Interviewer: An arginine stands out at this site, carrying its positive charge on a helix near the end of the target, a zinc-finger domain-containing transcription factor protein from a Deltaproteobacteria bacterium. The binder is a nanobody, and both chains are numbered sequentially.

The target sequence: MKCPKCRSDTLADFNIDDVVVNRCSSCDGIWFDAHELSQLLAEDARQVAQLRRGSLREELDGKKGVCPRDHGELLRVYSAVDKSVIVDACPDCRGIWLDGGEFAKLFAARAS

The starting nanobody: EVQLVESGGGLVQAGGSLRLSCVASGITVGNNFLAWYRQPPGNERDWVATILGRTITYADSVKGRFTVSRDNAKNTLYLQMNSLEPEDTATYYCWDINNNIWGQGTLVTVSS

A model of the two together, with the target as the first chain:
Amino acid sequence: MKCPKCRSDTLADFNIDDVVVNRCSSCDGIWFDAHELSQLLAEDARQVAQLRRGSLREELDGKKGVCPRDHGELLRVYSAVDKSVIVDACPDCRGIWLDGGEFAKLFAARAS
Amino acid sequence: EVQLVESGGGLVQAGGSLRLSCVASGITVGNNFLAWYRQPPGNERDWVATILGRTITYADSVKGRFTVSRDNAKNTLYLQMNSLEPEDTATYYCWDINNNIWGQGTLVTVSS
């Protein structure tokens, strides 16, 4: 599949604790199909350690994303728990894109 | 399945007050990242406030006028809106960030 942000064909299956997400090896962003983000945010830190890595590529932070399932434009929405996190959400398939490093910020915020 | 239903919108004069409700099912309002958003006519959705546990964060434009609260027994999130101005006119949505589920919205019209 094409990456929602960098558009390379590097979005590939990534298995975490029996949940398959899609990770871009070029930009470290992660695509979560419906329910997958909520499921993985409930896991313990060791089970999701690989998702907590990565860093934001600044040129992608402001870019609008494209849904890898239906090719529609993703909605950019704030997570105000950490005001520096913007999620990109598909209104049709309910998938979510997080840029590199953003899962770690959301995961940490749920603990406080 | 997760459902969010907003209510309490209507027509109100400037300076007035309204209380919006978001009734949730399929989640517990105390456990998820929940937010209020609004969409002014012809504009994109704007963040209003986010709540997780005891942490509530507001957009600068509504601080001091809007208050988020919840009733866990009724599984309901509230938005108390005071000192309303015409620029507060919008469709107001509650959003479950963890699952990327939005309600249908409730329209607030503030007349001068």
């Amino acid at each position: 599949m094409k990456c929602p942000k960098c558009r390379s064909d590097t979005l590939a299956d990534f298995n975490i604790d029996d949940v398959v997400v899609n990770r871009c090896s070029s930009c470290d962003g992660i695509w979560f199909d419906a329910h997958e983000l909520s499921q993985l945010l409930a896991e313990d830190a060791r089970q999701v350690a690989q998702l907590r890595r990565g860093s934001l590529r600044e040129e992608l932070d402001g870019k609008k994303g494209v849904c890898p399932r239906d090719h529609g434009e993703l909605l950019r929405v704030y997570s105000a728990v950490d005001k520096s996190v913007i999620v990109d959400a598909c209104p049709d398939c309910r998938g979510i894109w997080l840029d590199g490093g953003e899962f770690a910020k959301l995961f940490a915020a749920r603990a406080s | 399945e997760v459902q969010l239903v907003e209510s309490g919108g209507g027509l109100v004069q400037a300076g007035g007050s309204l209380r919006l409700s978001c009734v949730a099912s399929g989640i517990t309002v105390g456990n998820n990242f929940l937010a209020w958003y609004r969409q002014p006519p012809g504009n994109e959705r704007d963040w209003v406030a986010t709540i997780l546990g005891r942490t509530i964060t507001y957009a600068d434009s509504v601080k001091g006028r809007f208050t988020v609260s919840r009733d866990n027994a009724k599984n309901t999130l509230y938005l108390q809106m005071n000192s309303l101005e015409p620029e507060d006119t919008a469709t107001y949505y509650c959003w479950d960030i963890n699952n990327n589920i939005w309600g249908q919205g409730t329209l607030v019209t503030v007349s001068s």

How do they meet?

Designer: Every structure and binding effect here is computed, not measured. That arginine is the target's Arg110, and the nanobody's Phe33 rests against it, Leu106 and Ala109. The nanobody's Tyr37 and Trp95 cover the target's strand residue Val77, while CDR3 reaches the target's Ser38 and Arg94.

Interviewer: The first candidate mutates the nanobody with p.Phe33Asp, p.Leu52Thr and p.Thr57Val. Is predicted binding up, down or flat?

Designer: Down, with no reliable pose. Aspartate in CDR1 removes the ring lying against the target's helix, which may cost more than a charge near Arg110 can repay. The CDR2 mutations could also contribute: Leu52 only grazes the target, but Thr57 contacts its Ala80.

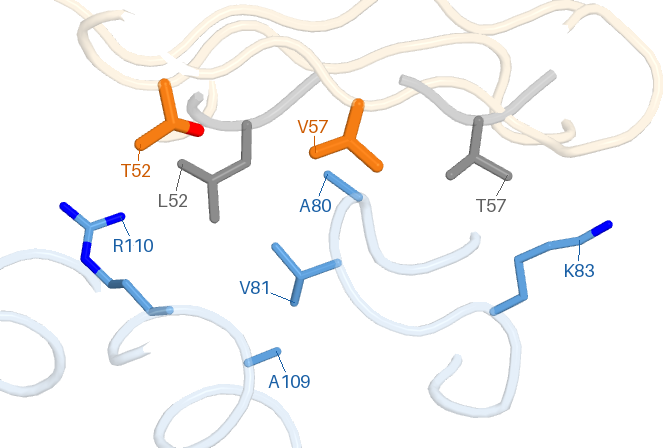
Mutations p.Leu52Thr and p.Thr57Val, with old side chains gray, new ones orange, and target residues including Ala80 and Val81 blue. Here and below, any dashes link polar atoms that lie close in one sampled model; the discussion ignores those that don't recur across predictions.

Interviewer: Would p.Ile97Glu, p.Asn98Asp and p.Ile101Tyr change predicted binding?

Designer: Yes, it is far stronger, and this becomes the baseline. In CDR3, Ile97 only brushes the target, whereas Glu97 hydrogen-bonds to the target's Ser79 and Ala80 backbone. Asp98 keeps the backbone bond to Ser38 and adds a salt bridge to Arg110. Tyr101 lies against Arg94, as isoleucine does. The pose shifts, bringing the nanobody's Tyr37 onto Ala80 and moving its Phe33 off Leu106. Acids seem to suit this polar, positive patch, though the three mutations share the credit.

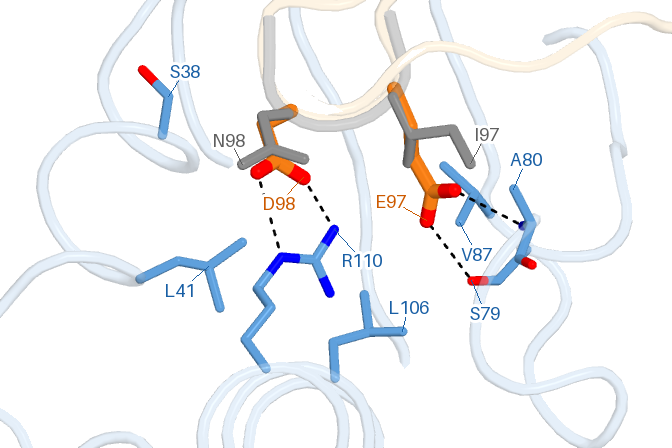
Mutations p.Ile97Glu and p.Asn98Asp with target Ser38, Ser79, Ala80 and Arg110.

Interviewer: Do p.Trp95Leu, p.Asp98His and p.Asn99Tyr leave predicted binding intact?

Designer: No, they impair it severely, and no dependable pose emerges. In the baseline, Trp95 covers the target's Val77 and Val87, Asp98 pairs with Arg110, and Asn99 hydrogen-bonds to His35 and Ser38. A smaller hydrophobe, a lost charge and a bulky ring probably disturb all three arrangements.

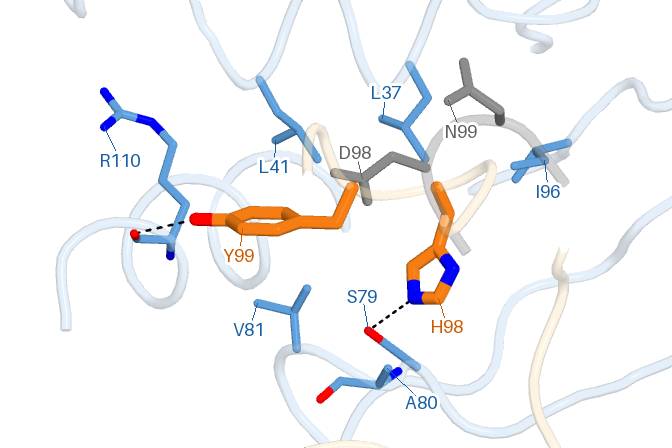
Mutations p.Asp98His and p.Asn99Tyr with target Leu37, Leu41 and Arg110.

Interviewer: After p.Phe33Tyr, p.Glu97Ile and p.Tyr101Ile, does predicted binding go down?

Designer: Yes, a long way, and the placement is uncertain. Positions 97 and 101 return to their starting residues, and isoleucine cannot make the glutamate's side-chain hydrogen bonds to the target's loop. Keeping Asp98 is not enough in this combination, which also adds a hydroxyl to the ring at 33.

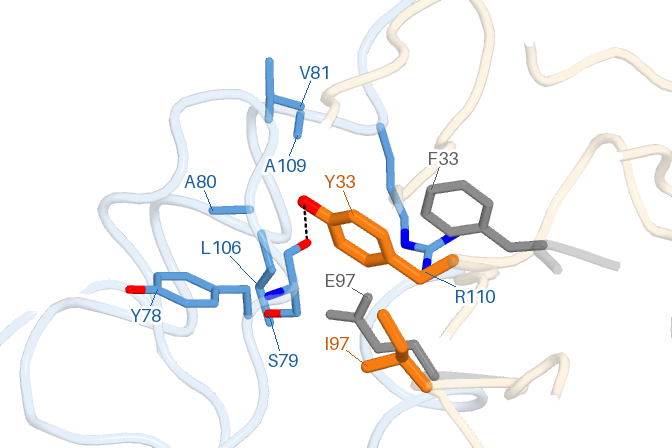
Mutations p.Phe33Tyr and p.Glu97Ile with target Ser79, Ala80, Val81 and Arg110.

Interviewer: Are p.Thr50Phe, p.Glu97Ile and p.Asn100Val predicted to be deleterious?

Designer: Yes, strongly, leaving no trustworthy pose. All three replace polar side chains with hydrophobic ones. The baseline's Thr50 bonds to the target's Ala80 backbone, as does Glu97, and Asn100 bonds to the backbone of Cys90, Arg94 and Gly95. Those target groups plausibly need polar partners when covered.

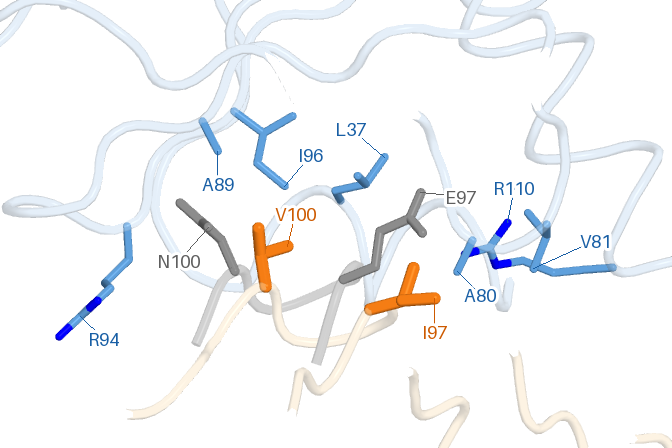
Mutations p.Asn100Val and p.Glu97Ile laid onto the earlier design's pose, with target Ala80, Arg94 and Ile96.

Interviewer: Do p.Ile56Leu, p.Glu97Ile and p.Tyr101Ile improve predicted affinity?

Designer: No, it drops sharply, again without a credible pose. The nanobody's Ile56 has no steady target contact, so suspicion falls on the two reversions. They now fare badly with either ring at position 33, suggesting that Glu97, Tyr101 or both matter.

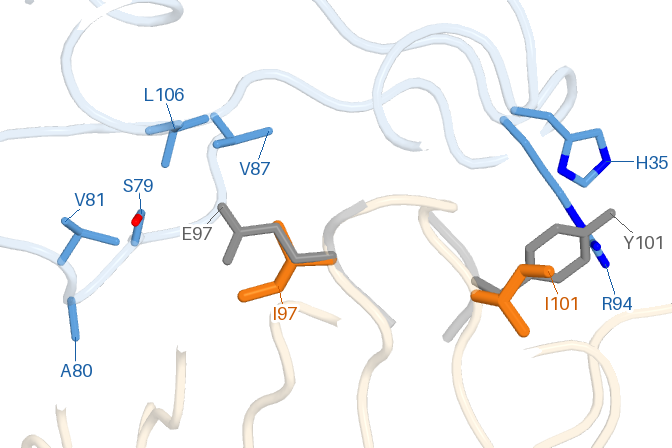
Mutations p.Glu97Ile and p.Tyr101Ile with target Ser79, Ala80 and Arg94.

Interviewer: Up, down or flat for p.Asp98Glu, p.Asn99His and p.Asn100Ile?

Designer: Far down in the prediction, with a different pose. Glu98 leaves the target's Ser38 and Arg110 for Ser79 and Ala80. His99 merely skims Ser38, and Ile100 loses the asparagine's backbone partners and drifts toward Leu41. The two asparagines may be what holds CDR3 in register.

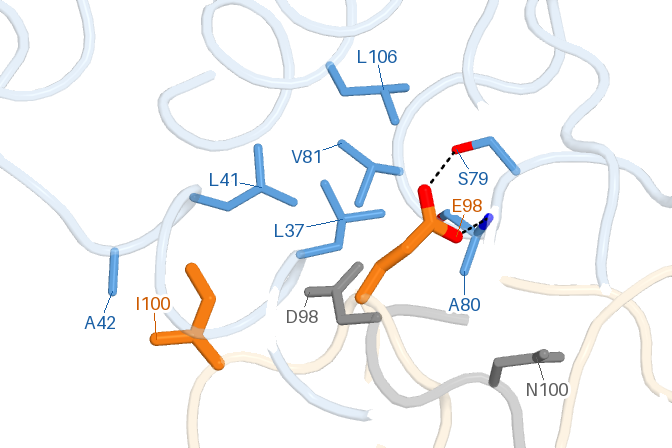
Mutations p.Asp98Glu and p.Asn100Ile with target Leu41, Ala42, Ser79 and Ala80.

Interviewer: Would the nanobody bind any differently with p.Asp98His, p.Asn99Asp and p.Asn100Trp?

Designer: Yes, much more weakly by prediction, and it has no settled position. Histidine gives up the negative charge facing the target's Arg110. Aspartate at 99 keeps asparagine's shape but loses its hydrogen-bond donor, and tryptophan is probably too large for the spot beside the target's Gly95 and Ile96.

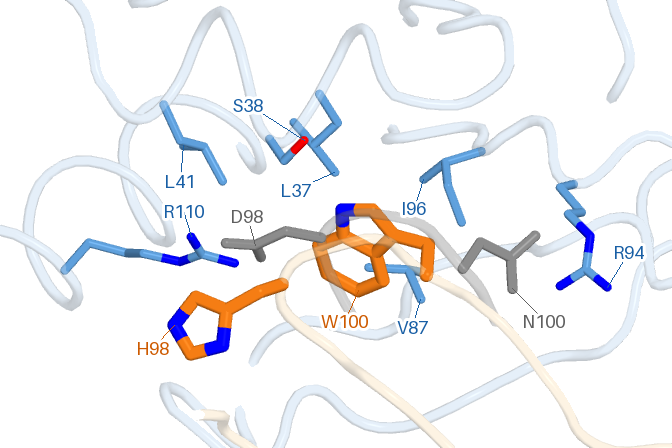
Mutations p.Asn100Trp and p.Asp98His with target Ser38, Arg94, Ile96 and Arg110.

Interviewer: Does predicted binding survive p.Phe33Ile, p.Glu97Gln and p.Tyr101Gln intact?

Designer: No, it suffers badly, although much of the interface remains. Gln97 keeps the bonds to the target's Ser79 and Ala80, and Gln101 hydrogen-bonds to Arg94 instead of lying against it. Ile33 retains Val81 but loses Ala80 and Arg110. Losing two aromatic faces and a negative charge may explain the drop, which a new backbone bond from the nanobody's Asn31 to Arg110 does not offset.

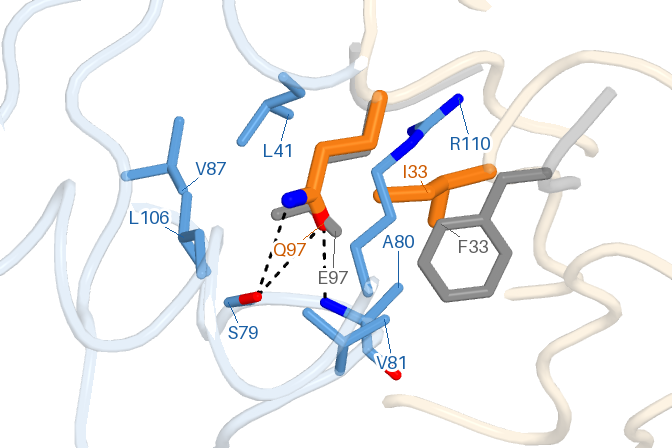
Mutations p.Glu97Gln and p.Phe33Ile with target Ser79, Ala80, Val81 and Arg110.

Interviewer: Does modelled binding fall after p.Phe33Tyr, p.Ala35Gly and p.Asn99Ala?

Designer: Yes, it falls. Tyr33 keeps the phenylalanine's contacts, but Ala99 cannot bond to the target's His35 and Ser38. Gly35 gives up a light touch on the target's Ala80, and the framework residues Tyr37 and Trp47 lose Ala80 too. The two truncations look the likelier causes.

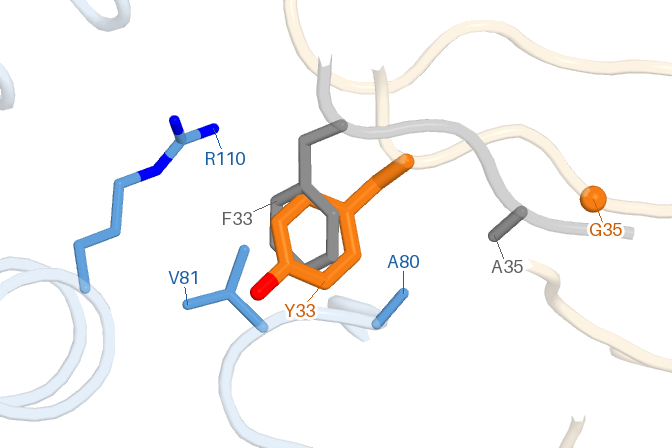
Mutations p.Phe33Tyr and p.Ala35Gly with target Ala80, Val81 and Arg110.

Interviewer: Are p.Phe33Tyr, p.Glu97Gln and p.Asp98Glu harmful to predicted binding?

Designer: Yes, they weaken it, conservative as they are. Gln97 preserves the loop bonds, Glu98 keeps the salt bridge to the target's Arg110, and Tyr33 leaves Ala80 but bonds to the Ala109 backbone. The nanobody's Asn99 loses its bond to Ser38. That or the missing charge at 97 might matter, but the contacts offer no clear explanation.

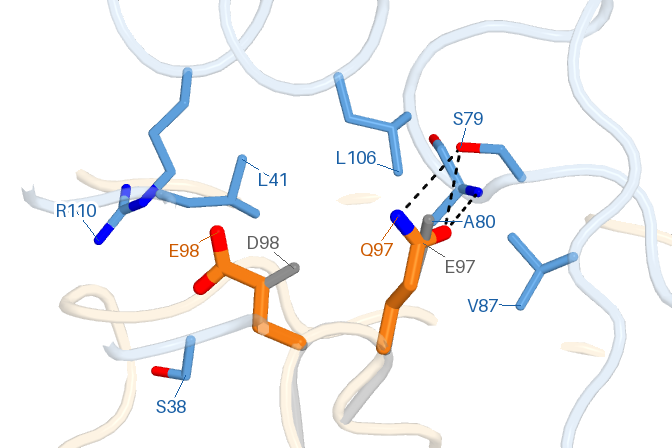
Mutations p.Glu97Gln and p.Asp98Glu with target Ser38, Ser79, Ala80 and Arg110.

Interviewer: Is predicted affinity better with p.Asp98Glu, p.Asn100Leu and p.Tyr101Ile?

Designer: No, it is far worse, and no pose is convincing. Glutamate at 98 can reach the target's Arg110, as the previous candidate shows, so I suspect the other two. Leucine is close to asparagine in size but lacks the amide for bonding to the target's backbone, and isoleucine removes the ring against Arg94.

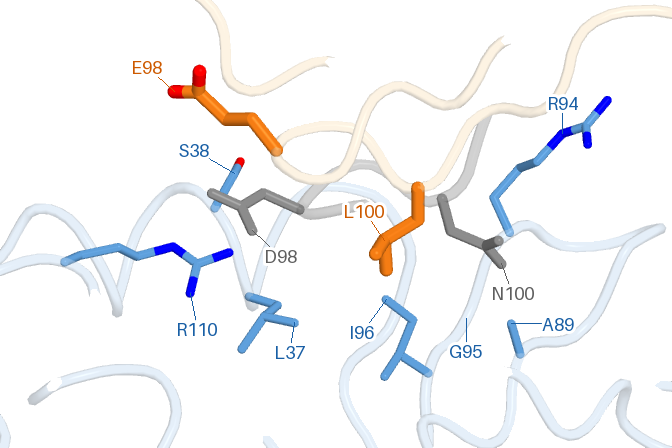
Mutations p.Asn100Leu and p.Asp98Glu laid onto the earlier design's pose, with target Arg94, Gly95 and Arg110.

Interviewer: With p.Leu52Ile, p.Arg54Gly and p.Ile56Leu, is predicted binding up, down or flat?

Designer: Up, and these CDR2 mutations join the baseline. Ile52 settles against the target's Val81, where leucine has no steady contact, although the nanobody's Thr50 loses its bond to Ala80. Positions 54 and 56 make no lasting contact before or after. The branched hydrophobe may fit Val81 better, but removing a positive charge or changing the loop's flexibility could also help.

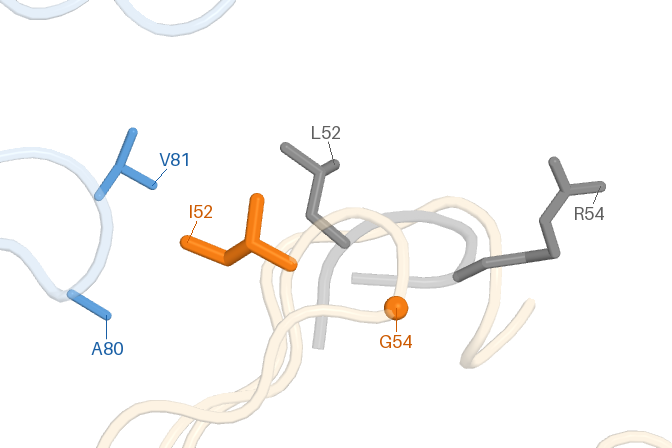
Mutations p.Leu52Ile and p.Arg54Gly with target Ala80 and Val81.

Interviewer: Would p.Ile52Arg, p.Asn100His and p.Tyr101Arg make a difference against that baseline?

Designer: Yes, predicted binding is far weaker, with the pose unresolved. One arginine replaces the hydrophobic contact with the target's Val81, and the other brings like charge toward its Arg94. Histidine is polar, but its ring may not reproduce the bonding geometry of Asn100.

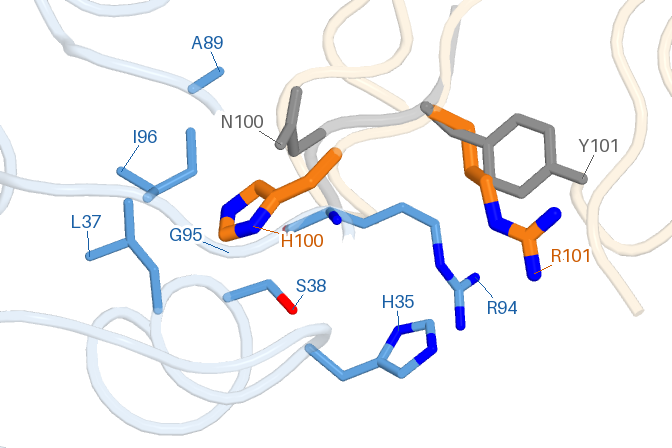
Mutations p.Asn100His and p.Tyr101Arg with target Arg94, Gly95 and Ile96.

Interviewer: Do p.Glu97Met, p.Asp98Ala and p.Tyr101Lys preserve predicted binding?

Designer: No, it deteriorates greatly, and the model cannot place the nanobody with confidence. In this baseline both Glu97 and Asp98 form salt bridges with the target's Arg110. The candidate removes both and puts lysine where tyrosine meets Arg94, so the charges probably no longer complement the site.

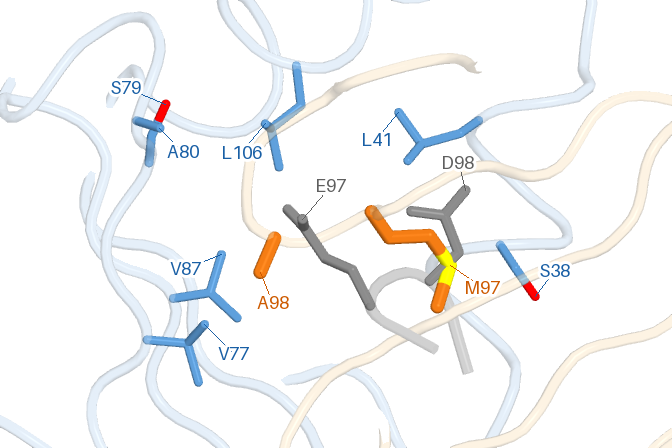
Mutations p.Glu97Met and p.Asp98Ala with target Ser38, Ser79 and Ala80.

Interviewer: After p.Phe33Trp, p.Asn100Arg and p.Tyr101Asn, is expected binding lower?

Designer: Yes, much lower, with no firm pose. Tryptophan enlarges the ring that meets the target's Val81 and Arg110. Arginine at 100 is long and positive where a short amide fits beside the target's Arg94, and Asn101 offers less surface than tyrosine. Any of these could be responsible.

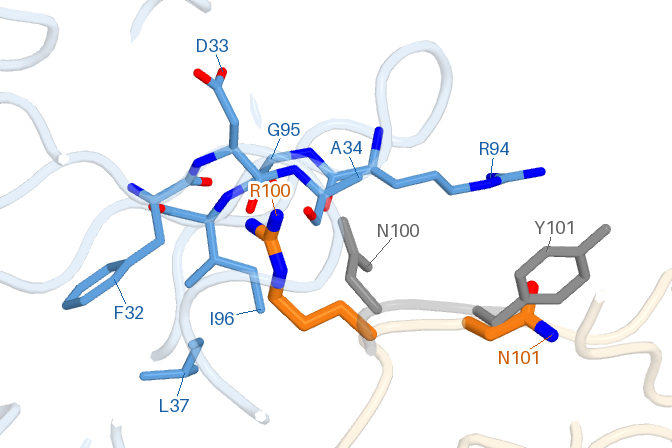
Mutations p.Asn100Arg and p.Tyr101Asn laid onto the earlier design's pose, with target Arg94, Gly95 and Ile96.

Interviewer: Are p.Thr50Ile, p.Asn99Arg and p.Asn100Arg detrimental in the prediction?

Designer: Yes, heavily, and the docking is unreliable. Isoleucine adds bulk where Thr50 meets the target's Ala80. The arginines replace both hydrogen-bonding asparagines of CDR3, and although arginine donates hydrogen bonds readily, its length and charge seem ill suited here.

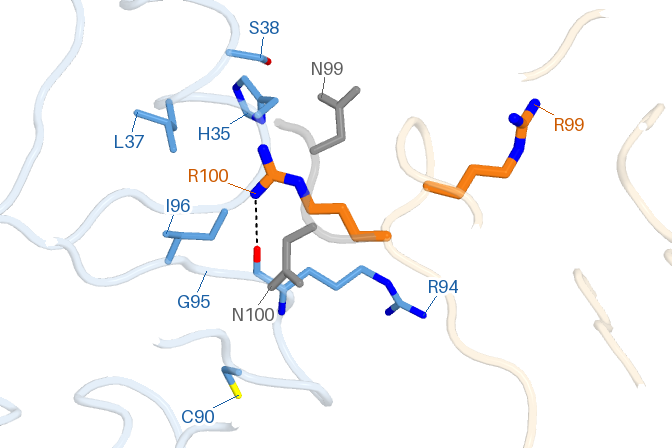
Mutations p.Asn100Arg and p.Asn99Arg with target His35, Ser38, Cys90 and Arg94.

Interviewer: Do p.Ile52Asn, p.Asn99Gly and p.Tyr101Asn raise predicted affinity?

Designer: No, it drops steeply. Asn52 only grazes the target's Val81, Gly99 loses the bonds to His35 and Ser38, and Asn101 hardly reaches Arg94. The nanobody's Trp102 picks up Leu75 and Pro91, but its Tyr37 and Trp47 lose their hold on Ala80, suggesting a generally looser fit.

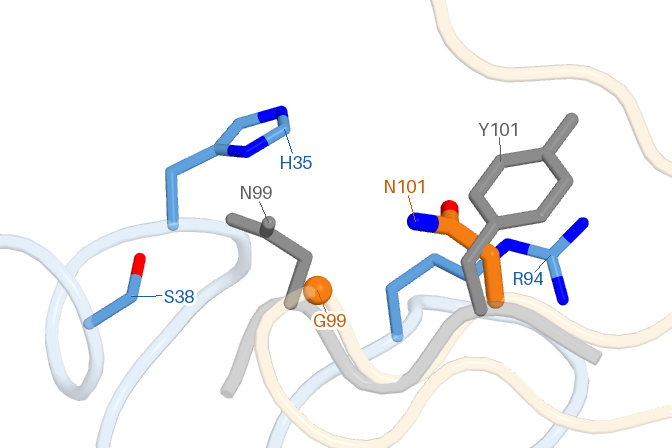
Mutations p.Asn99Gly and p.Tyr101Asn with target His35, Ser38 and Arg94.

Interviewer: Which design comes out best overall?

Designer: The one carrying p.Leu52Ile, p.Arg54Gly, p.Ile56Leu, p.Ile97Glu, p.Asn98Asp and p.Ile101Tyr. It is predicted to bind far better than the starting nanobody, with a confidently modelled interface.

Its sequence: EVQLVESGGGLVQAGGSLRLSCVASGITVGNNFLAWYRQPPGNERDWVATIIGGTLTYADSVKGRFTVSRDNAKNTLYLQMNSLEPEDTATYYCWDEDNNYWGQGTLVTVSS

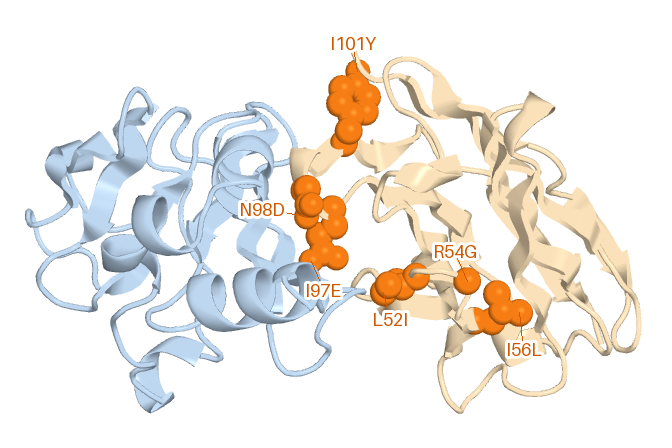
The whole final complex, with the target pale blue, the nanobody pale orange and side chains that differ from the start as orange spheres.

Interviewer: What does this target want from a binder?

Designer: The predictions favor a CDR3 with acids at 97 and 98 facing the target's Arg110, and with Glu97 also bonding to Ser79 and Ala80. They favor short amides next: Asn99 for the target's His35 and Ser38, and Asn100 for the backbone of Cys90, Arg94 and Gly95. Tyr101 supplies a ring against Arg94.

Around that loop, the favored nanobody covers the target's Val77 with Tyr37, Trp95 and Trp102, Ala80 with Trp47 and Thr50, and Val81 with Phe33 and Ile52. Since the mutations always come in groups, each individual preference is an inference. The predictions argue against removing the acids, adding positive charge to CDR3, shrinking the aromatic contacts, or replacing either asparagine, above all with something bulky or hydrophobic.